How do you get a helix to grip a surface where a few oily side chains lie among charges and amides? Covering the oily parts releases water, but any polar group covered along with them needs a new partner. That is the problem on this patch of dihydrofolate reductase from Spiroplasma, and the binder is a helical miniprotein of 86 residues. All structures and binding effects here are inferred by computation, and none has been observed experimentally.

Target sequence: MIKLIWAQTKSGIIGKDNKLPWKISQEMAFFKAMTINKAILMGRKTFEAIGSKALPDRQNFVLSSQNTSNSDNLEWIKDVNELIQKYKNNNKEDLMVIGGSQVYKLLFPFADELIVSIIKKDYDGDTKFPDLSFSDFRVYSEEEYDDFIVKKYERIF

Starting binder: SYEELVNAYGTQQLLVKYAAQRLQRRYDAYMARKGSMGPEERRREEEAIQLMARQLKASVAKAIKLGPEVYRQYLAHGGKLPWQLQ

Folding the sequences together gives this model.
């Protein structure tokens, strides 16, 4: 399945100065639990923001026009088409799309699920989640944590 | 770039494919339930299906627009695909 995962404020803020405006250990633990032992897809700016190192125990895909050396858990790709074909309608394996804004926008038409952490406190930022319609999705799960609420959406058709 | 154009065309073709599958599923679901729906529900579902059909048509038109540009770039690069030029 293709799944988008992100955290945002109630107003849709996802970043400031290429970093998260917040540090919430329980949300980082949730993100890890949702992505561990899966494939993840990100843009180059997101890869740089996480320290330019592959996240351990996950197959990392980085979308970029420039090639860099691959490693065991890190593959640089120039397009998403093979990933879309591999993971769309695949019930056994997930591709977790972890950002940034342009990669979310690119993969949204193919997403089977959306996993959104809504941060309870307000934070200012310079980057919002793309203005995309969720009309093809319904909420099937809501889980409250101390500092955030997780909403899970499934595509209804 | 030529490579970016070819990749964008491929992504647009996938978008058309999965949009068409979603439209077919919604249409089939409607036809299976139509007899048990009230008039307002039938109207809302038909309007939703018509909107999806218009969106699919626009997506197809975008693919049709990209195809000739891909072909022009292919000819401009000696009849070679981007990965054949490396």
């Amino acid at each position: 399945m293709i799944k988008l995962i992100w955290a945002q404020t109630k107003s849709g803020i996802i970043g400031k100065d290429n970093k998260l405006p917040w540090k919430i250990s329980q949300e980082m633990a949730f993100f890890k639990a949702m992505t561990i032992n899966k494939a993840i897809l990100m843009g180059r700016k997101t890869f740089e923001a996480i320290g330019s190192k592959a996240l351990p125990d996950r197959q990392n895909f980085v979308l970029s026009s420039q090639n860099t050396s691959n490693s065991d858990n890190l593959e640089w790709i120039k397009d998403v088409n093979e990933l879309i074909q591999k993971y769309k309608n695949n019930n056994k394996e997930d591709l977790m799309v972890i950002g940034g804004s342009q990669v979310y926008k690119l993969l949204f038409p193919f997403a089977d699920e959306l996993i959104v952490s809504i941060i309870k406190k307000d934070y200012d930022g310079d980057t919002k989640f793309p203005d995309l319609s969720f009309s093809d999705f319904r909420v099937y799960s809501e889980e409250e944590y101390d500092d955030f609420i997780v909403k899970k959406y499934e595509r209804i058709f | 770039s030529y490579e970016e154009l070819v990749n964008a065309y491929g992504t647009q073709q996938l978008l058309v494919k999965y949009a068409a599958q979603r439209l077919q599923r919604r249409y089939d679901a409607y036809m299976a339930r139509k007899g048990s729906m009230g008039p307002e529900e039938r109207r809302r579902e038909e309007e939703a299906i018509q909107l999806m059909a218009r969106q699919l048509k626009a997506s197809v038109a975008k693919a049709i627009k990209l195809g000739p540009e891909v072909y022009r770039q292919y000819l401009a690069h000696g009849g070679k695909l981007p990965w054949q030029l490396q």

The binder initially lays its first helix across the site. Its Thr11, Leu14, Leu15 and Tyr18 gather around the target's Phe110, while its Arg22 and Arg26 reach the terminal Phe157. Each trial modifies the working design, the best so far, and mutations are kept only if they improve it.

Trial 1 is E3Q, and the prediction suggests unchanged binding. Glu3, early in the first helix, forms a salt bridge with the target's Lys78, which neutral glutamine gives up. The binder's Asn7 gains a hydrogen bond to the Lys78 backbone, so the bridge may be either compensated or worth little. Glu3 stays.

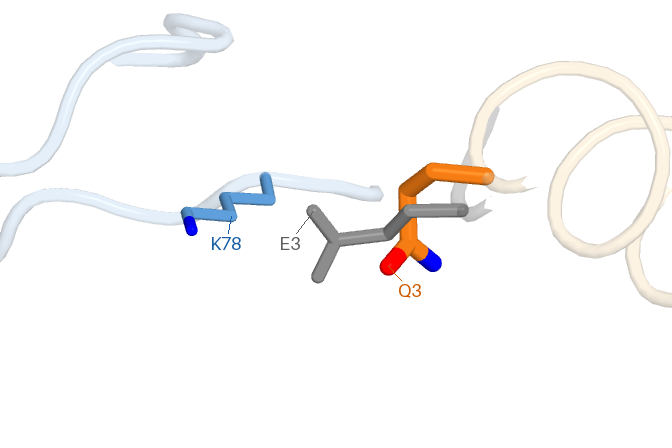
E3Q beside the target's Lys78, with the old side chain gray, the new one orange and target residues blue. Here and below, any dashes link polar atoms that lie close in one sampled model; a bond that most other predictions lack is treated as absent in the text.

In trial 2, L14Y+L15A+R22A severely hurts predicted binding. Leu14 normally rests on the target's Asn81, Ile84, Gln85 and Phe110, Leu15 covers Pro109 and Phe110, and Arg22 hydrogen-bonds to the Pro109 backbone. The mutant has no reliable pose. Crowding one position while hollowing out its neighbors could explain that, but the blame cannot be divided.

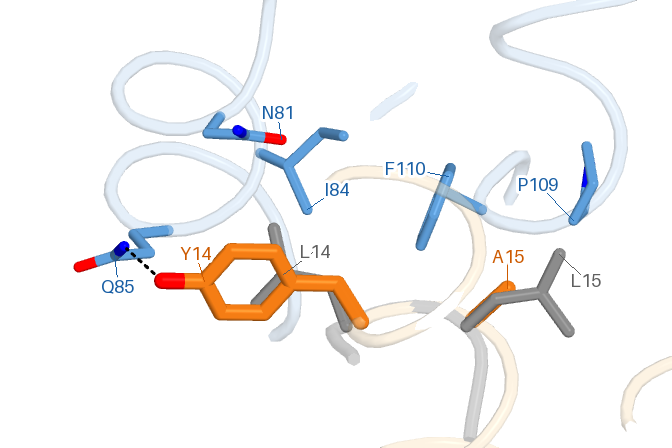
L14Y+L15A with the target's Asn81, Ile84, Gln85, Pro109 and Phe110.

With Y18I, trial 3 gives a far weaker predicted binder. Tyr18 lies against the target's Lys88 and Phe110, and with isoleucine there the model cannot place the binder convincingly. A short, branched side chain probably cannot replace the ring's reach and flat face.

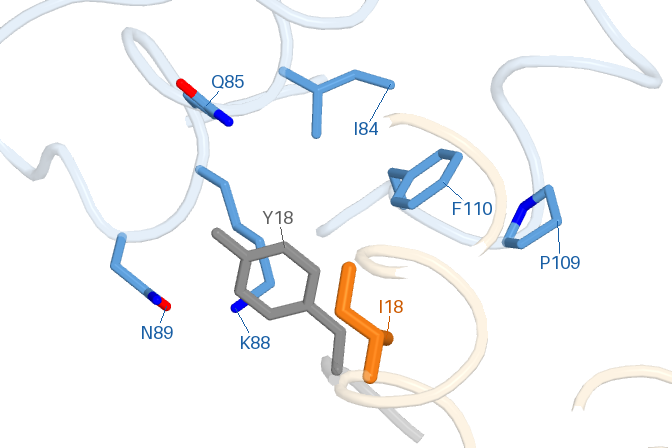
Y18I among target residues including Lys88 and Phe110.

Once Q55K is made in trial 4, the modelled interaction is strengthened. Gln55, in the second helix, has no lasting contact, whereas lysine lies against the target's Asp136 and forms a salt bridge. Elsewhere, Arg22 and Arg26 find backbone hydrogen bonds at the target's tail, and the Glu3 bridge is lost. The new charge pair plausibly anchors the second helix, and Q55K joins the working design.

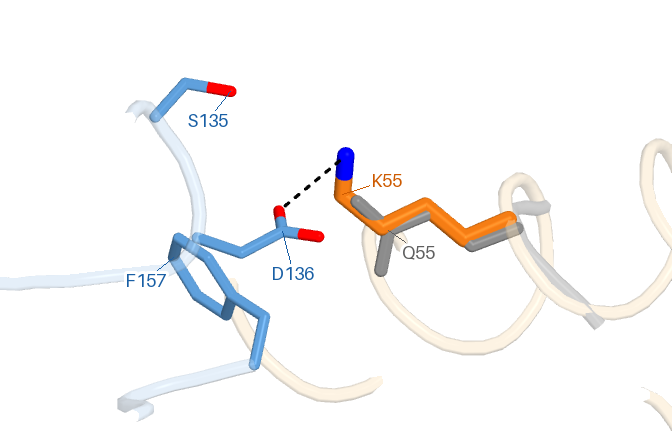
Q55K near the target's Ser135, Asp136 and Phe157, with the old binder laid onto the new pose.

Due to P68A in trial 5, the predicted interaction is undermined. Neither residue at this second-helix position steadily touches the target, so contacts offer no explanation. Proline may help shape the binder itself.

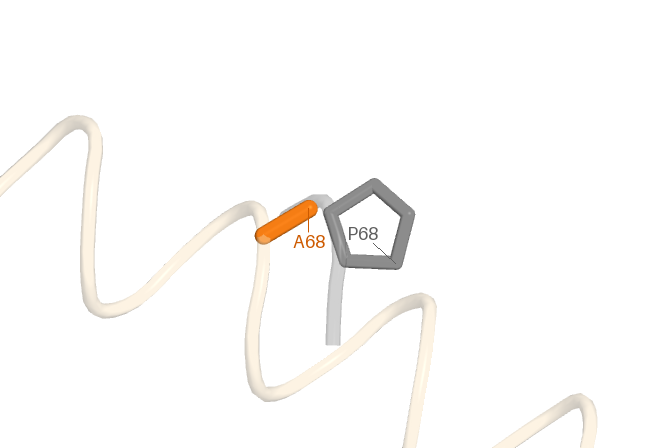
P68A, with no target residue close enough to draw.

Trial 6 assesses K55N, and the binder is predicted to underperform the working design badly. Asparagine, short and uncharged, loses both the packing and the salt bridge with the target's Asp136, and the binder's Leu51 slips off Phe157. Since glutamine also makes no steady contact here, an amide seems a poor substitute for a long, positive side chain.

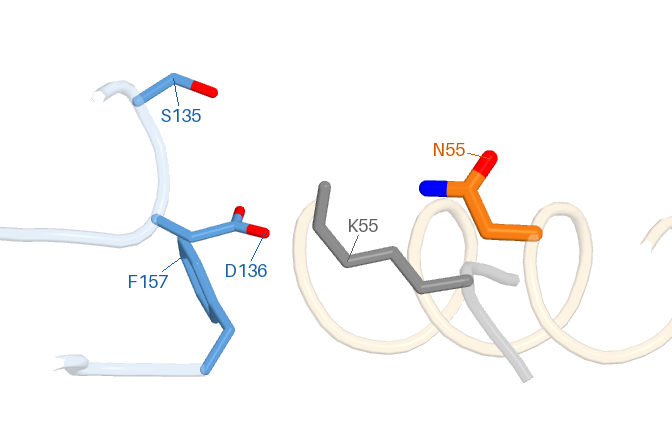
K55N near the target's Ser135, Asp136 and Phe157.

Trial 7 combines K17D+A48I+L51K, and the calculation suggests better binding. Lys17 only grazes the target's Gln85, but aspartate forms a salt bridge with Lys88. In the second helix, Ile48 covers Ile156 and Phe157, which alanine hardly reaches, and Lys51 keeps leucine's contact with Phe157. The binder's Tyr18 also gains hydrogen bonds to Asp112 and the Phe110 backbone. Reversing the charge near Lys88 is an attractive explanation, though this trial cannot isolate it. All three mutations carry forward.

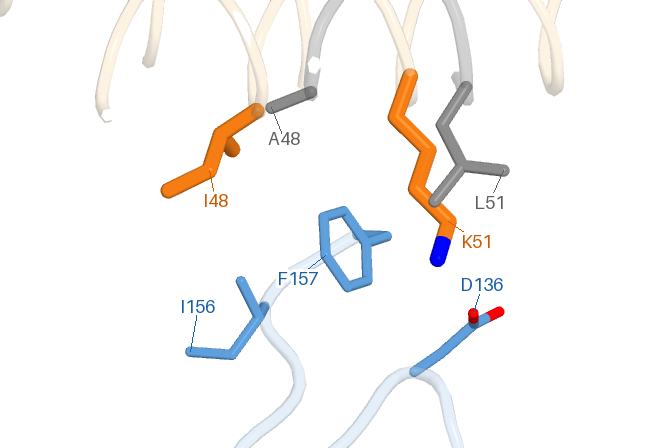
A48I+L51K beside the target's Asp136, Ile156 and Phe157.

The R25K change in trial 8 sharply hurts computed binding. Arg25 merely brushes the target's Asn89 and Asn91, and lysine still brushes Asn89. However, the binder's Asp17 stops packing against Lys88, and Tyr18 loses its contact with Asn89 and its bond to the Phe110 backbone. The damage may be indirect, since the local difference hardly accounts for it.

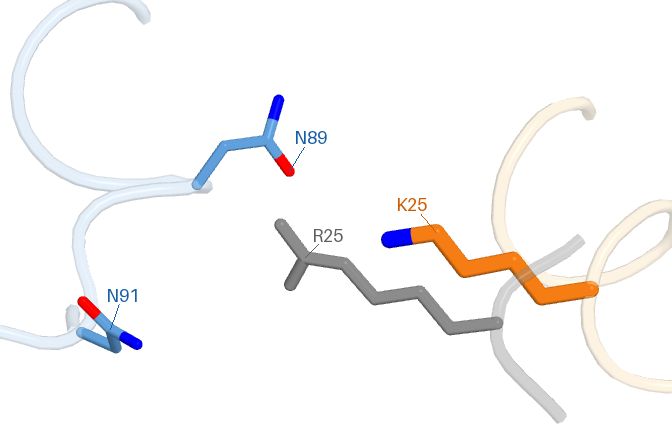
R25K next to the target's Asn89 and Asn91.

With N7L+L15I+I48F, trial 9 yields a much weaker predicted binder. Leu7 trades asparagine's backbone hydrogen bond with the target's Asn81 for packing on Asp79. Ile15 and Phe48 keep their predecessors' partners, but Asp17 and Tyr18 loosen as in trial 8. Touching the same residues need not mean fitting equally well, and no single culprit can be named.

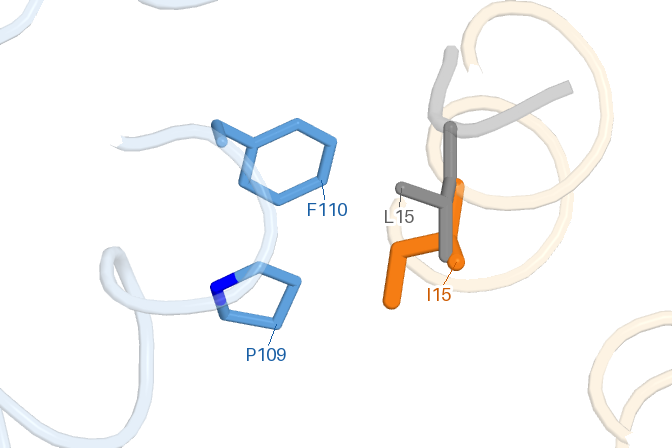
L15I against the target's Pro109 and Phe110.

Once I48A is made in trial 10, the modelled interaction is about the same. Alanine gives up the target's Ile156 but still touches Phe157, and the binder's Arg26 replaces Arg22 in bonding to the Ile156 backbone. The gain in trial 7 therefore probably owes more to K17D, L51K or both. Ile48 stays.

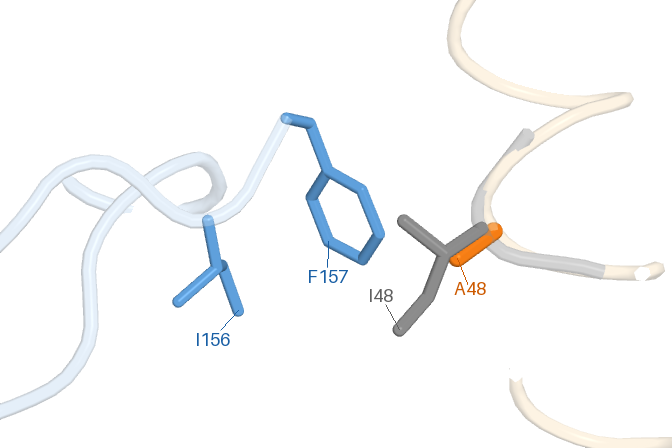
I48A beside the target's Ile156 and Phe157.

Due to I64K in trial 11, the predicted interaction is badly undermined. Neither side chain at this second-helix position has a steady target contact, yet Asp17 and Tyr18 again lose part of their hold. Perhaps a charge in place of isoleucine disturbs the packing that supports the first helix.

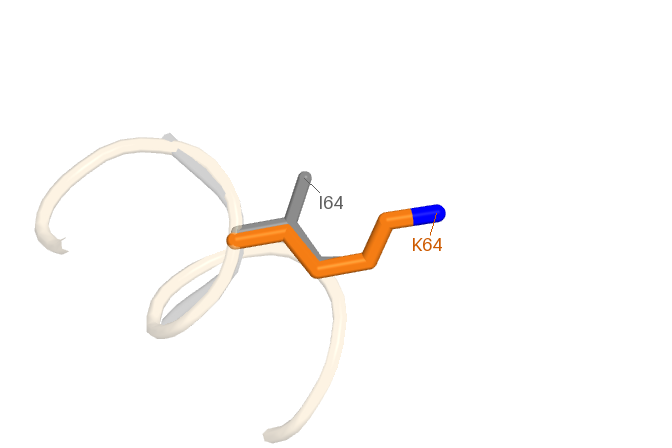
I64K with the old binder laid onto the new pose and no target residue close enough to draw.

Trial 12 assesses D17Y, which is expected to fall far below the working design. Tyrosine loses the salt bridge with the target's Lys88 and finds no stable replacement. The pose shifts, and Tyr18 loses its hydrogen bonds to Asp112 and the Phe110 backbone. Aspartate appears to help hold this stretch of helix in register.

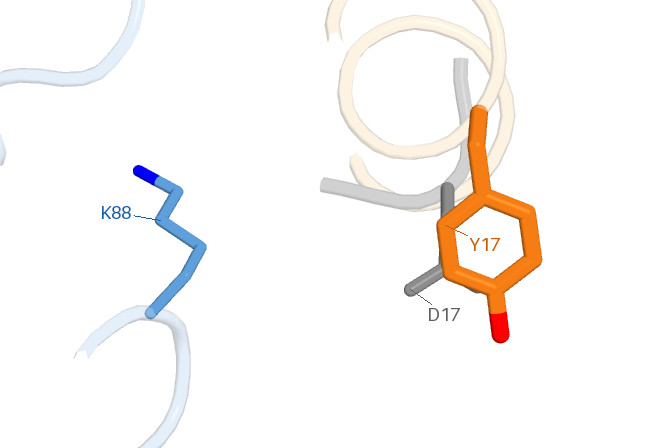
D17Y opposite the target's Lys88.

For L14M+R22P+K51E in trial 13, the prediction suggests far poorer binding. No trustworthy pose remains to show what replaces Leu14 on the target's Phe110, Arg22 on Arg155 or Lys51 on Phe157. Proline within a helix is an obvious suspect, and glutamate could be repelled by nearby Asp136, but neither is tested alone.

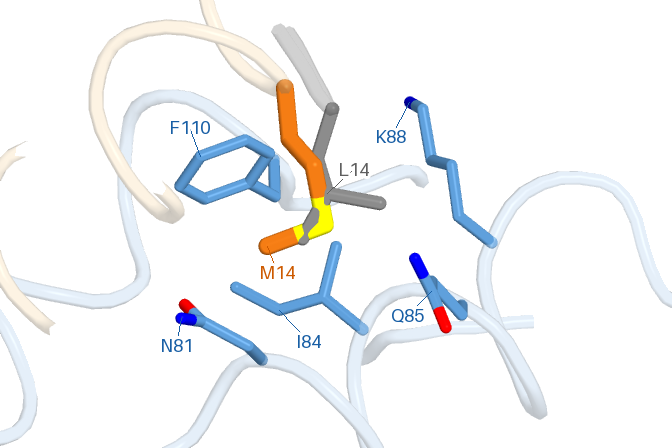
L14M with the target's Asn81, Ile84, Gln85, Lys88 and Phe110.

The A19K change in trial 14 helps predicted binding. Neither alanine nor lysine makes steady contact with the target, although neighboring Tyr18 gains a backbone hydrogen bond with the target's Asn89. A subtle repositioning of the first helix is possible, but the contacts do not settle the cause. Lys19 enters the working design.

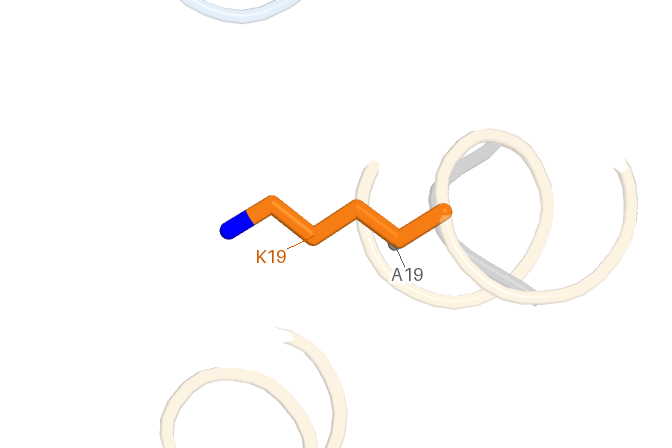
A19K, with no target residue near enough to be drawn.

With L14I+D17A+K51Q, trial 15 produces a weaker predicted binder. Ile14 and Gln51 retain the old partners, while Ala17 abandons the target's Lys88 and Tyr18 loses hydrogen bonds with Asn89 and Arg155. The missing salt bridge fits the D17Y result, though the other mutations may contribute.

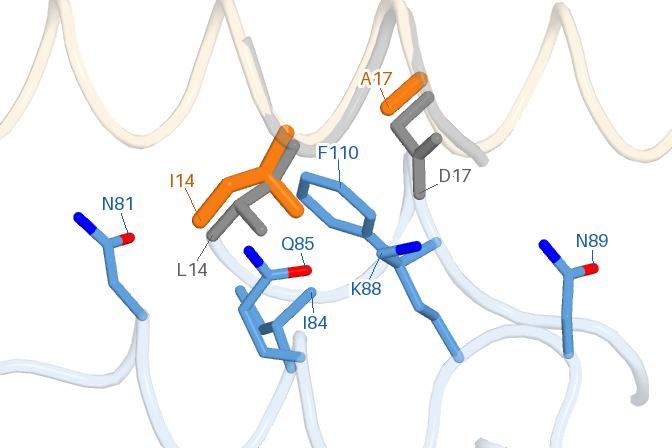
L14I+D17A near target residues including Ile84, Lys88 and Phe110.

Once G10L is made in trial 16, modelled binding remains comparable. Glycine and leucine both just skim the target's Asn81, so the added bulk apparently finds little to cover. Gly10 stays.

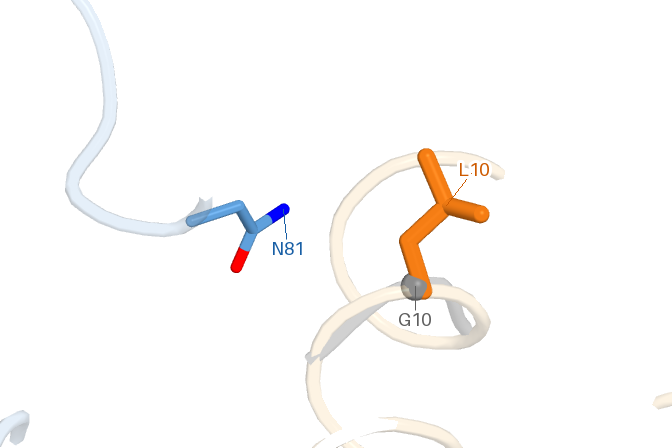
G10L beside the target's Asn81.

Due to Y18W in trial 17, the predicted interaction is weakened. Tryptophan still packs against the target's Lys88, Phe110 and Arg155 and bonds to the Lys88 backbone, but loses tyrosine's hydrogen bonds with Asn89, Asp112 and Arg155. Taken with Y18I, this suggests that a larger ring preserves much of the packing, while tyrosine's size and hydroxyl suit the polar rim better.

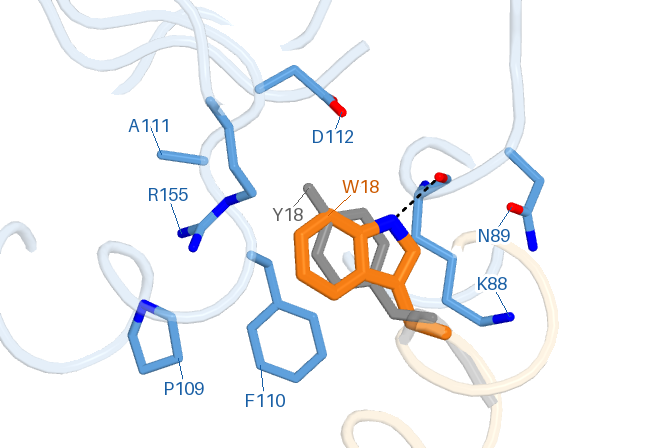
Y18W among target residues including Lys88, Phe110, Asp112 and Arg155.

The best design overall is that of trial 14, carrying K17D+A19K+A48I+L51K+Q55K. Its modelled interface is confident, and it is predicted to bind far better than the start.

Final binder: SYEELVNAYGTQQLLVDYKAQRLQRRYDAYMARKGSMGPEERRREEEIIQKMARKLKASVAKAIKLGPEVYRQYLAHGGKLPWQLQ

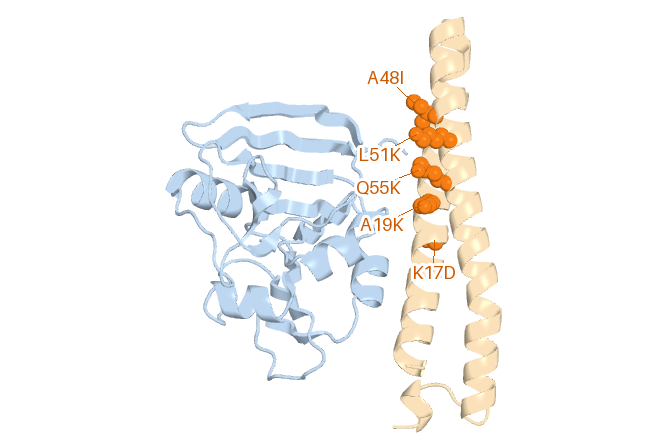
The final complex, with the target pale blue, the binder pale orange and side chains that differ from the start as orange spheres.

For this target, the predictions favor a hydrophobic center bordered by matched charges. On the binder, keep Leu14 and Leu15 over the target's Phe110, although they were only changed in combinations. Position 18 prefers tyrosine, which both packs and hydrogen-bonds. Position 17 favors an acid facing Lys88, and position 55 a long, positive side chain facing Asp136. Asn7 and Thr11 supply hydrogen bonds to Asn81, Arg22 holds the backbone of the target's tail, and residues 48, 51 and 52 cover Phe157, with either alanine or isoleucine serving at 48.

Avoid removing the salt bridges at 17 and 55 or resizing Tyr18, and expect little from extra bulk at 10. Be careful away from the main contacts too, since the predictions prefer Lys19, Arg25, Ile64 and Pro68 to the alternatives tried, even though these residues have little or no contact with the target.